Q: The target is an HTH hxlR-type domain-containing protein: MIPENEMTDQEALSQAETICRTLREDDDGVRREVLAHAGSRWSLGILHALGVYGTMRHAEIKRQMTGVTQRMLTKTLRSMERDGLVVRREFGEIPPRVEYELTPLGMGLLIRMSPIWTWVVENVEDFRKARRIFDSQDDKKPAWQIPPSTPLDSDASD

The starting minibinder is: MKILEKNLTKEEFIKASLKYLRKQGNDGDEAVVEKMADKYLEKGGFKSPDEYDEEFDKIFDEQ

Predicted starting complex, target first:
Amino acid sequence: MIPENEMTDQEALSQAETICRTLREDDDGVRREVLAHAGSRWSLGILHALGVYGTMRHAEIKRQMTGVTQRMLTKTLRSMERDGLVVRREFGEIPPRVEYELTPLGMGLLIRMSPIWTWVVENVEDFRKARRIFDSQDDKKPAWQIPPSTPLDSDASD
Amino acid sequence: MKILEKNLTKEEFIKASLKYLRKQGNDGDEAVVEKMADKYLEKGGFKSPDEYDEEFDKIFDEQ
């Protein structure tokens, strides 16, 4: 393997600075919302299913995605369609058929997020260790440093 | 919403189910929708789209 084609750490840091600045200028939220798909288990599942198997119907996608509900799959497909990552095709046959397919943008996202997910998987034990260390120290935080409400329990489920 | 109406026949509920699902981009699995109609008749109807969706997922996962 020749690492010469890989970006240097300094080039990556320069790109990260540019990315951070452009995200702060994201008035309509498009940059953040498209990037959010990279961290969504349901968006990843749809990208993978459609990228690997090609055009699929709603039920076929659902069968590839253990644990996804109809409501969540519908919501995620609609969001990805809105962001131009998938296209929905409705056929006027009887009974009507509906199929989904990745767009070039959808395939592009899938390809580009794959190395990020690989890196996370390769380092998962280091992340777990960091969490264990942090969590073992959490009860040492003075209560007066916490805002008037209790610690936040609201988190995004997706 | 037709799937929430009471006293539909089996055929009427299947048709309502397919319309509801297709509006969401799901063209419907015939076997699952058939079983949904059986459940509709047993329960005497669904109270909300969320209840329909929960039962749909249960039946789908049992396939």

A: Every structure and outcome here is a computed prediction, untested by experiment.

Q: If we change the binder's arginine 22 to lysine, glutamine 24 to isoleucine and aspartate 27 to valine, should we expect improvement?

A: No, expect a decline, with no reliable bound pose. Originally, Arg22 rests on target Pro96 and Gln24 on target Thr74. Asp27 forms a salt bridge with the target's Arg57, lies against its Arg97 and Val98, and hydrogen-bonds to the Val98 backbone. Valine cannot supply those polar bonds, though any of the substitutions could contribute.

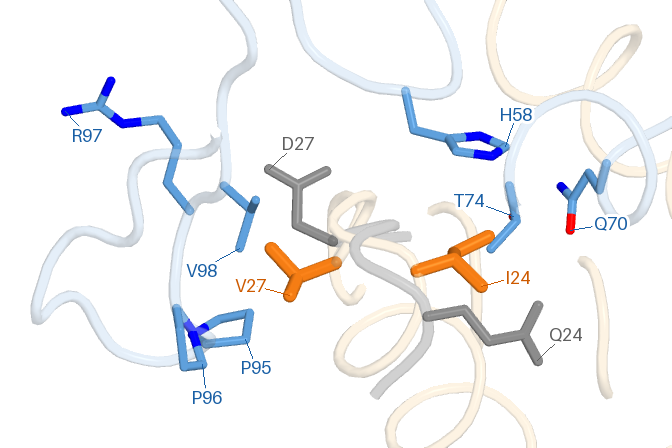
Aspartate 27 to valine and glutamine 24 to isoleucine, with old side chains gray, new ones orange, and target residues including Thr74 and Val98 blue. Only one of the repeated predictions is pictured each time, with dashes for its possible hydrogen bonds; the text counts only contacts that most of the models share.

Q: With phenylalanine 56 to leucine, does the binder hold on any differently?

A: Yes, it is predicted to hold on better, and this mutant becomes the current lead. Both side chains sit against target Gln70 from helix 3, so the contacts don't explain the gain.

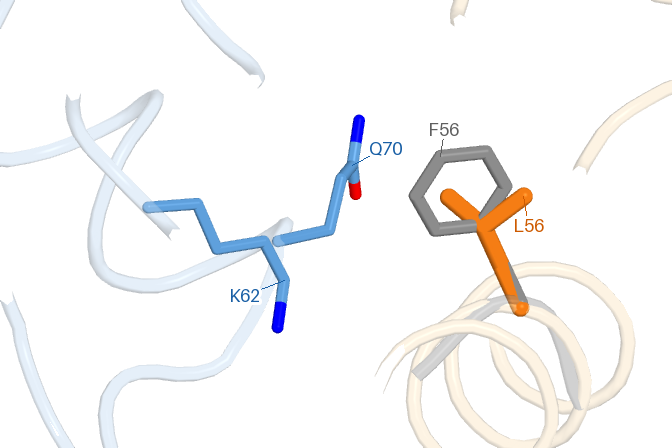
Phenylalanine 56 to leucine, with target Lys62 and Gln70.

Q: Does asparagine 26 to aspartate gain or lose affinity against the current lead?

A: It loses much predicted affinity. In the binder's loop, Asn26 touches and hydrogen-bonds to target His58, whereas the mutant cannot be placed reliably. The shapes are similar, suggesting that the added charge is poorly accommodated in this sequence.

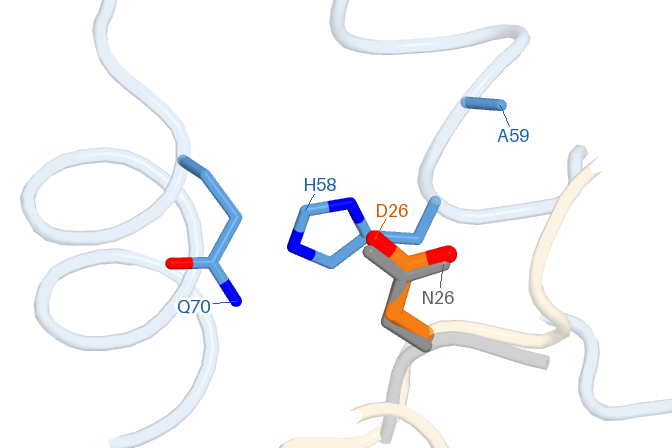
Aspartate replacing asparagine 26, overlaid on the earlier pose with target His58 and Gln70.

Q: Do leucine 21 to isoleucine, asparagine 26 to histidine and phenylalanine 60 to methionine together favor binding?

A: They are predicted to disfavor it strongly, and no dependable pose emerges. In the current lead, Leu21 only grazes target Gln70, Asn26 bonds to target His58, and Phe60 lies across target Ala59, Lys62 and Arg63. Disturbing the latter two positions plausibly costs most, but neither is isolated.

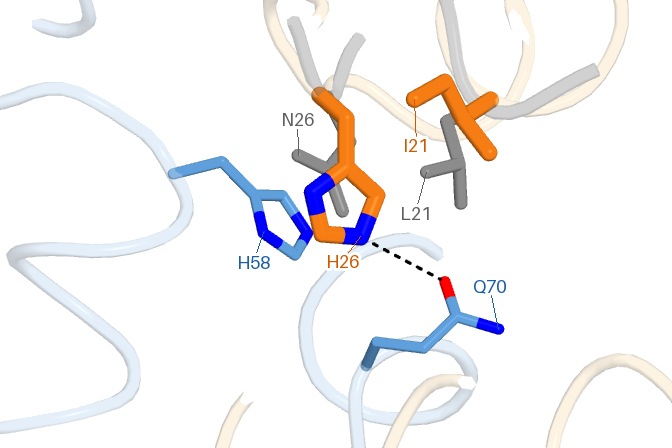
Asparagine 26 to histidine and leucine 21 to isoleucine, with target His58 and Gln70.

Q: Should we expect improvement from arginine 22 to lysine, asparagine 26 to isoleucine and aspartate 53 to tyrosine?

A: No, expect a steep decline and an uncertain pose. In the current lead, Arg22 pairs with target Glu90, and Asp53 skims target Gln70 and Arg71. Isoleucine cannot reproduce Asn26's hydrogen bond to target His58, which is one possible cause.

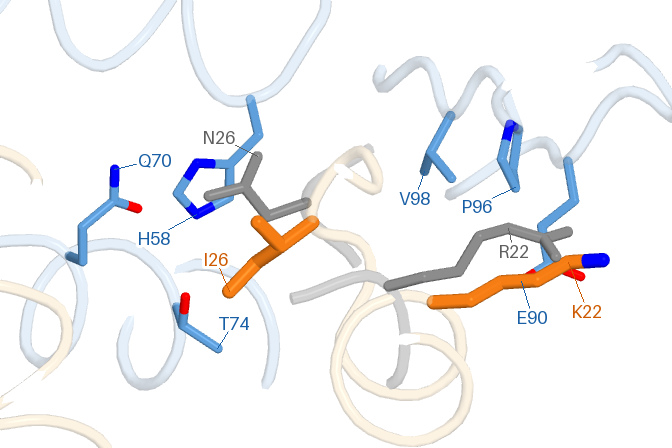
Arginine 22 to lysine and asparagine 26 to isoleucine, with target His58, Glu90 and Pro96.

Q: Does the hold change with arginine 22 to histidine, asparagine 26 to aspartate and lysine 47 to aspartate?

A: Yes, the modelled hold is far better, and all three enter the current lead. His22 trades the salt bridge with target Glu90 for a hydrogen bond and packing, still touching target Pro96. Asp26 bonds to target Gln70 as well as His58, and binder Gln24 gains a hydrogen bond to target Thr74. Loop position 47 has no lasting contact either way. Since Asp26 alone fares badly, its value apparently depends on the accompanying substitutions.

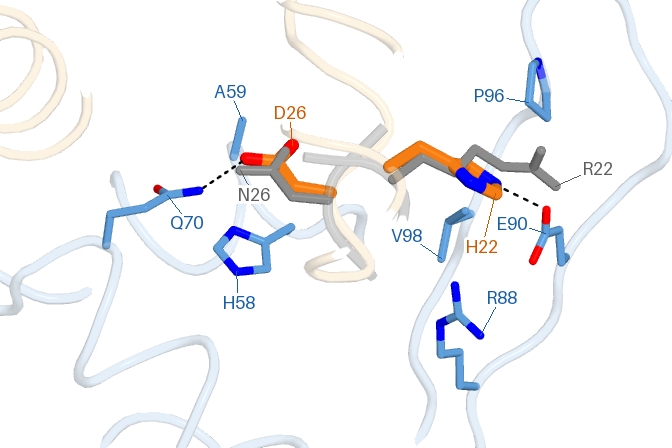
Arginine 22 to histidine and asparagine 26 to aspartate, with target His58, Gln70 and Glu90.

Q: Does leucine 18 to tyrosine gain or lose affinity?

A: It gains predicted affinity and joins the current lead. Leu18, in helix 1, makes no persistent target contact, while tyrosine reaches target Pro95. Aromatic rings pack well against proline, which probably explains the gain.

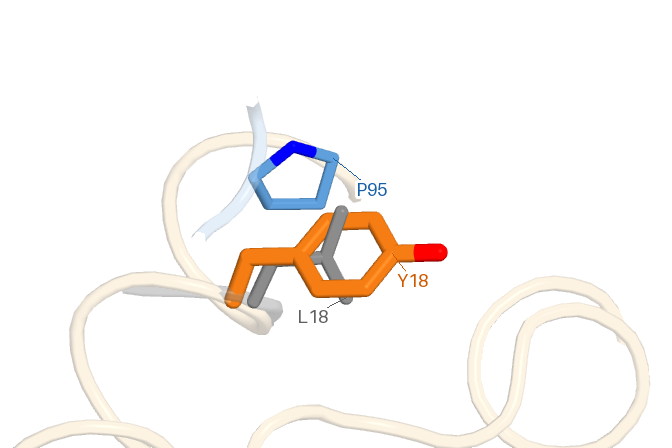
Leucine 18 to tyrosine, with target Pro95.

Q: Is binding favored by lysine 23 to tyrosine, aspartate 27 to leucine and phenylalanine 60 to valine?

A: It is heavily disfavored in the prediction, leaving no trustworthy pose. Lys23 merely brushes target Arg78. Likelier causes are losing Asp27's salt bridge to target Arg57 and shrinking the side chain covering target Ala59, Lys62 and Arg63, though their effects cannot be separated.

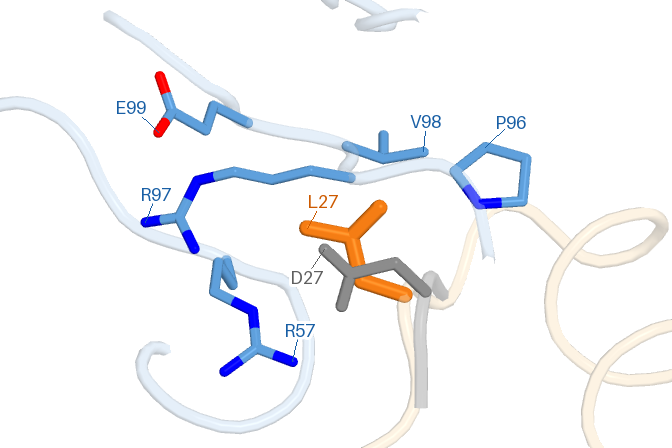
Aspartate 27 to leucine, overlaid on the earlier pose with target Arg57, Arg97 and Val98.

Q: Would aspartate 29 to glycine improve the binder?

A: No, expect a decline. Asp29, in the loop, forms a salt bridge with target Arg63; glycine only grazes target Arg57. The missing charge pair is the likely cost, perhaps along with a floppier loop.

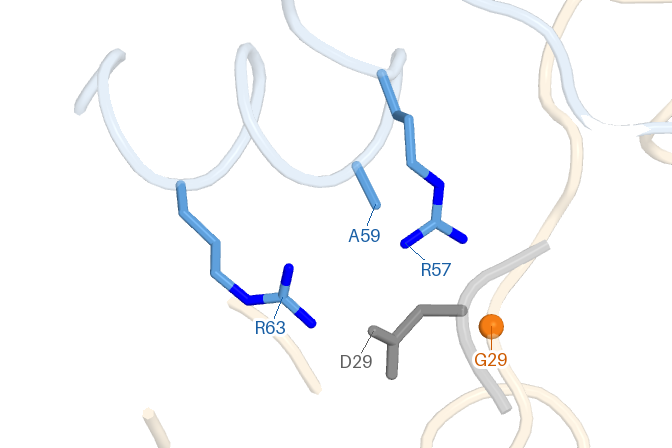
Aspartate 29 to glycine, with target Arg57 and Arg63.

Q: If we swap phenylalanine 60 to tyrosine, is the hold any different?

A: Not really; it is predicted to be about the same, so Phe60 stays. Either ring covers target Ala59, Lys62 and Arg63, and the hydroxyl seems to add little.

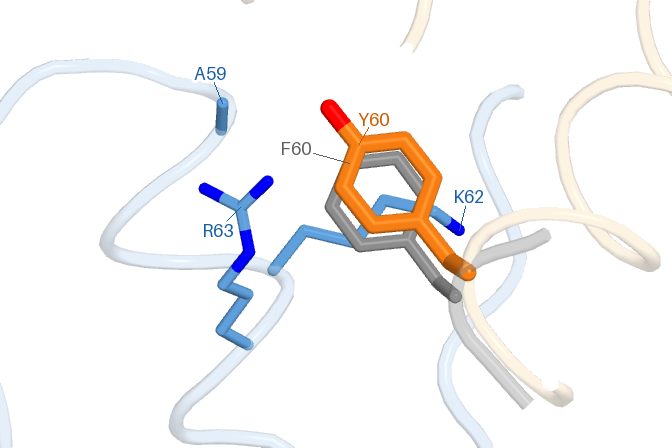
Phenylalanine 60 to tyrosine, with target Ala59, Lys62 and Arg63.

Q: Does aspartate 53 to methionine raise or lower affinity?

A: It sharply lowers computed affinity. Asp53, in helix 3, nestles against target Gln70, while methionine scarcely meets that residue or target Arg71. Hydrogen bonds also vanish from binder Gln24 to target Gln70 and from binder Asp26 to target His58, suggesting that Asp53 helps organize the surrounding polar network.

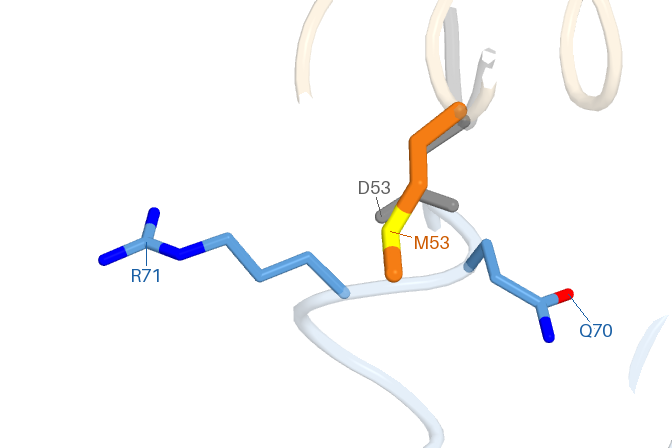
Aspartate 53 to methionine, with target Gln70 and Arg71.

Q: Does aspartate 27 to tryptophan favor or disfavor binding?

A: It strongly disfavors predicted binding, with no convincing placement. The bulky, neutral ring cannot replace the charge pairing with target Arg57, and may not fit where aspartate meets the backbone of target Val98.

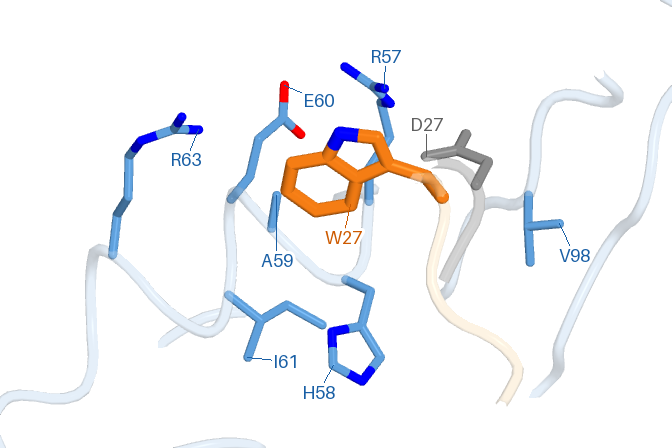
Aspartate 27 to tryptophan, overlaid on the earlier pose with target Arg57 and Val98.

Q: Should leucine 56 to isoleucine bring an improvement?

A: No, expect no meaningful change, and the current lead keeps leucine. Both isomers rest against target Gln70, so the branch position seems unimportant.

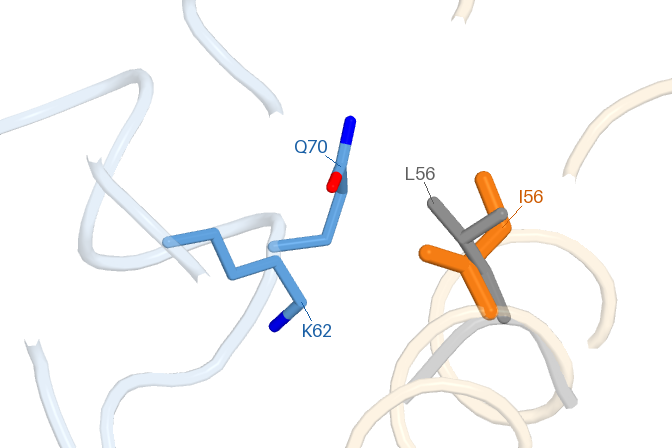
Leucine 56 to isoleucine, with target Lys62 and Gln70.

Q: Does aspartate 27 to serine alter the binder's hold?

A: Yes, it is predicted to lose hold. Serine preserves the packing against target Arg97 and Val98 and the bond to the latter's backbone, but lacks the salt bridge to target Arg57. That points to the charge itself being valuable.

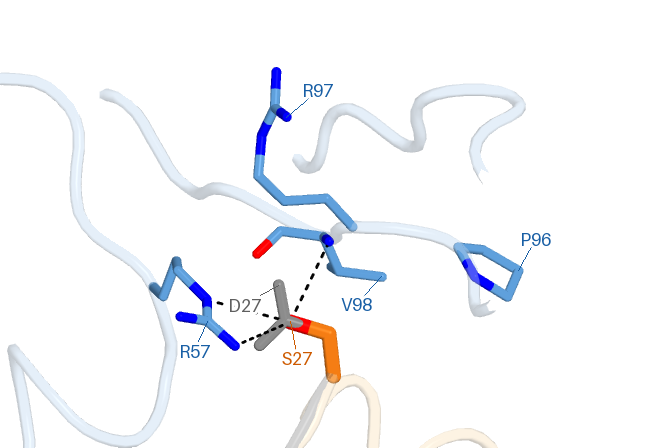
Aspartate 27 to serine, with target Arg57, Arg97 and Val98.

Q: Is affinity gained or lost with tyrosine 18 to glutamate, aspartate 26 to asparagine and leucine 56 to phenylalanine?

A: Much predicted affinity is lost. Glu18 hardly reaches target Pro95, Asn26 keeps its bond to target His58 but not Gln70, and Phe56 still touches Gln70. Binder Gly28 loses its backbone bond to target Arg57, and binder Asp53 its packing against target Gln70. New links, from binder His22's backbone to target Arg88 and binder Asp61 to target Lys62, evidently don't compensate. No single substitution can be blamed.

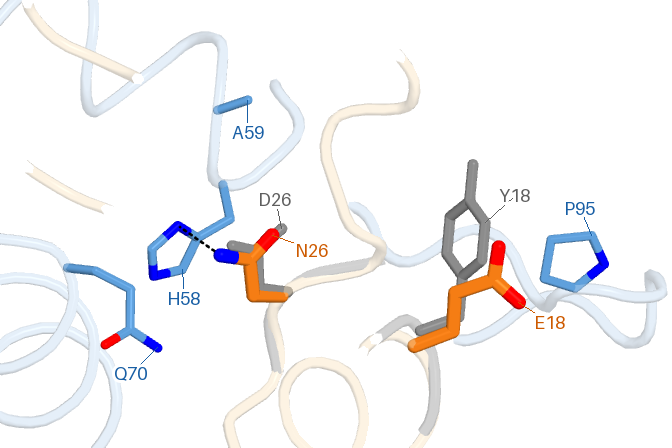
Aspartate 26 to asparagine and tyrosine 18 to glutamate, with target His58, Gln70 and Pro95.

Q: Do tyrosine 18 to tryptophan, aspartate 26 to asparagine and glutamine 63 to tyrosine favor binding?

A: They are expected to disfavor it greatly. They alter the residues that meet target Pro95, His58 and Gln70, and remove the binder's terminal Gln63, which hydrogen-bonds to target Arg63. Without a reliable pose, the cause remains unresolved.

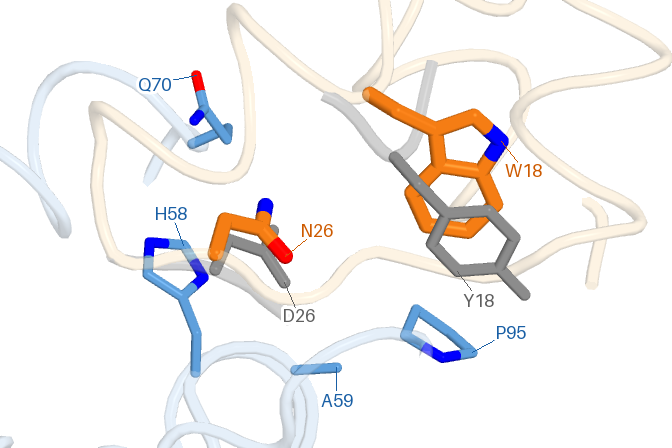
Aspartate 26 to asparagine and tyrosine 18 to tryptophan, with target His58, Gln70 and Pro95.

Q: Which design comes out best overall?

A: The one combining leucine 18 to tyrosine, arginine 22 to histidine, asparagine 26 to aspartate, lysine 47 to aspartate and phenylalanine 56 to leucine. It is predicted to be far better than the start, with a confidently modelled interface: MKILEKNLTKEEFIKASYKYLHKQGDDGDEAVVEKMADKYLEKGGFDSPDEYDEELDKIFDEQ

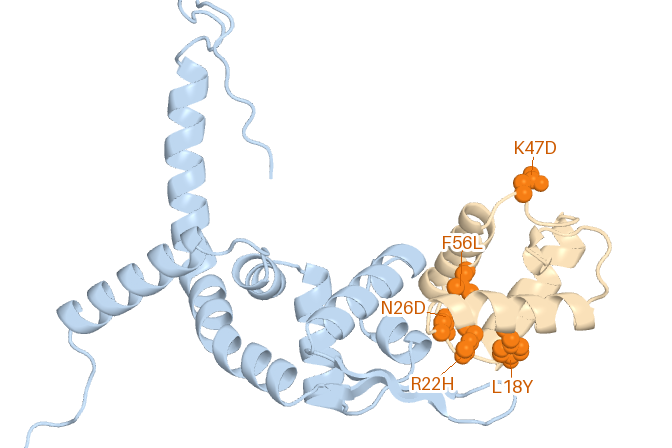
The final complex, with the target pale blue, the binder pale orange and side chains differing from the start as orange spheres.

Q: What does this target want from a binder?

A: The predictions favor an acidic binder loop, with Asp27 and Asp29 pairing with target Arg57 and Arg63, and the Gly25 and Gly28 backbones bonding to target Tyr100 and Arg57. Binder Asp26 links target His58 and Gln70, but is favored only in the company of His22 and Asp47. On helix 1, they favor Tyr18 against target Pro95, with His22 meeting target Glu90 and Pro96.

On helix 3, they favor small, polar Asp53 and an aliphatic leucine or isoleucine at 56, both beside target Gln70. Either phenylalanine or tyrosine serves at 60, while binder Asp57, never varied, pairs with target Lys62. They argue against removing the charges at 27 or 29, and especially against tryptophan at 27 or methionine at 53.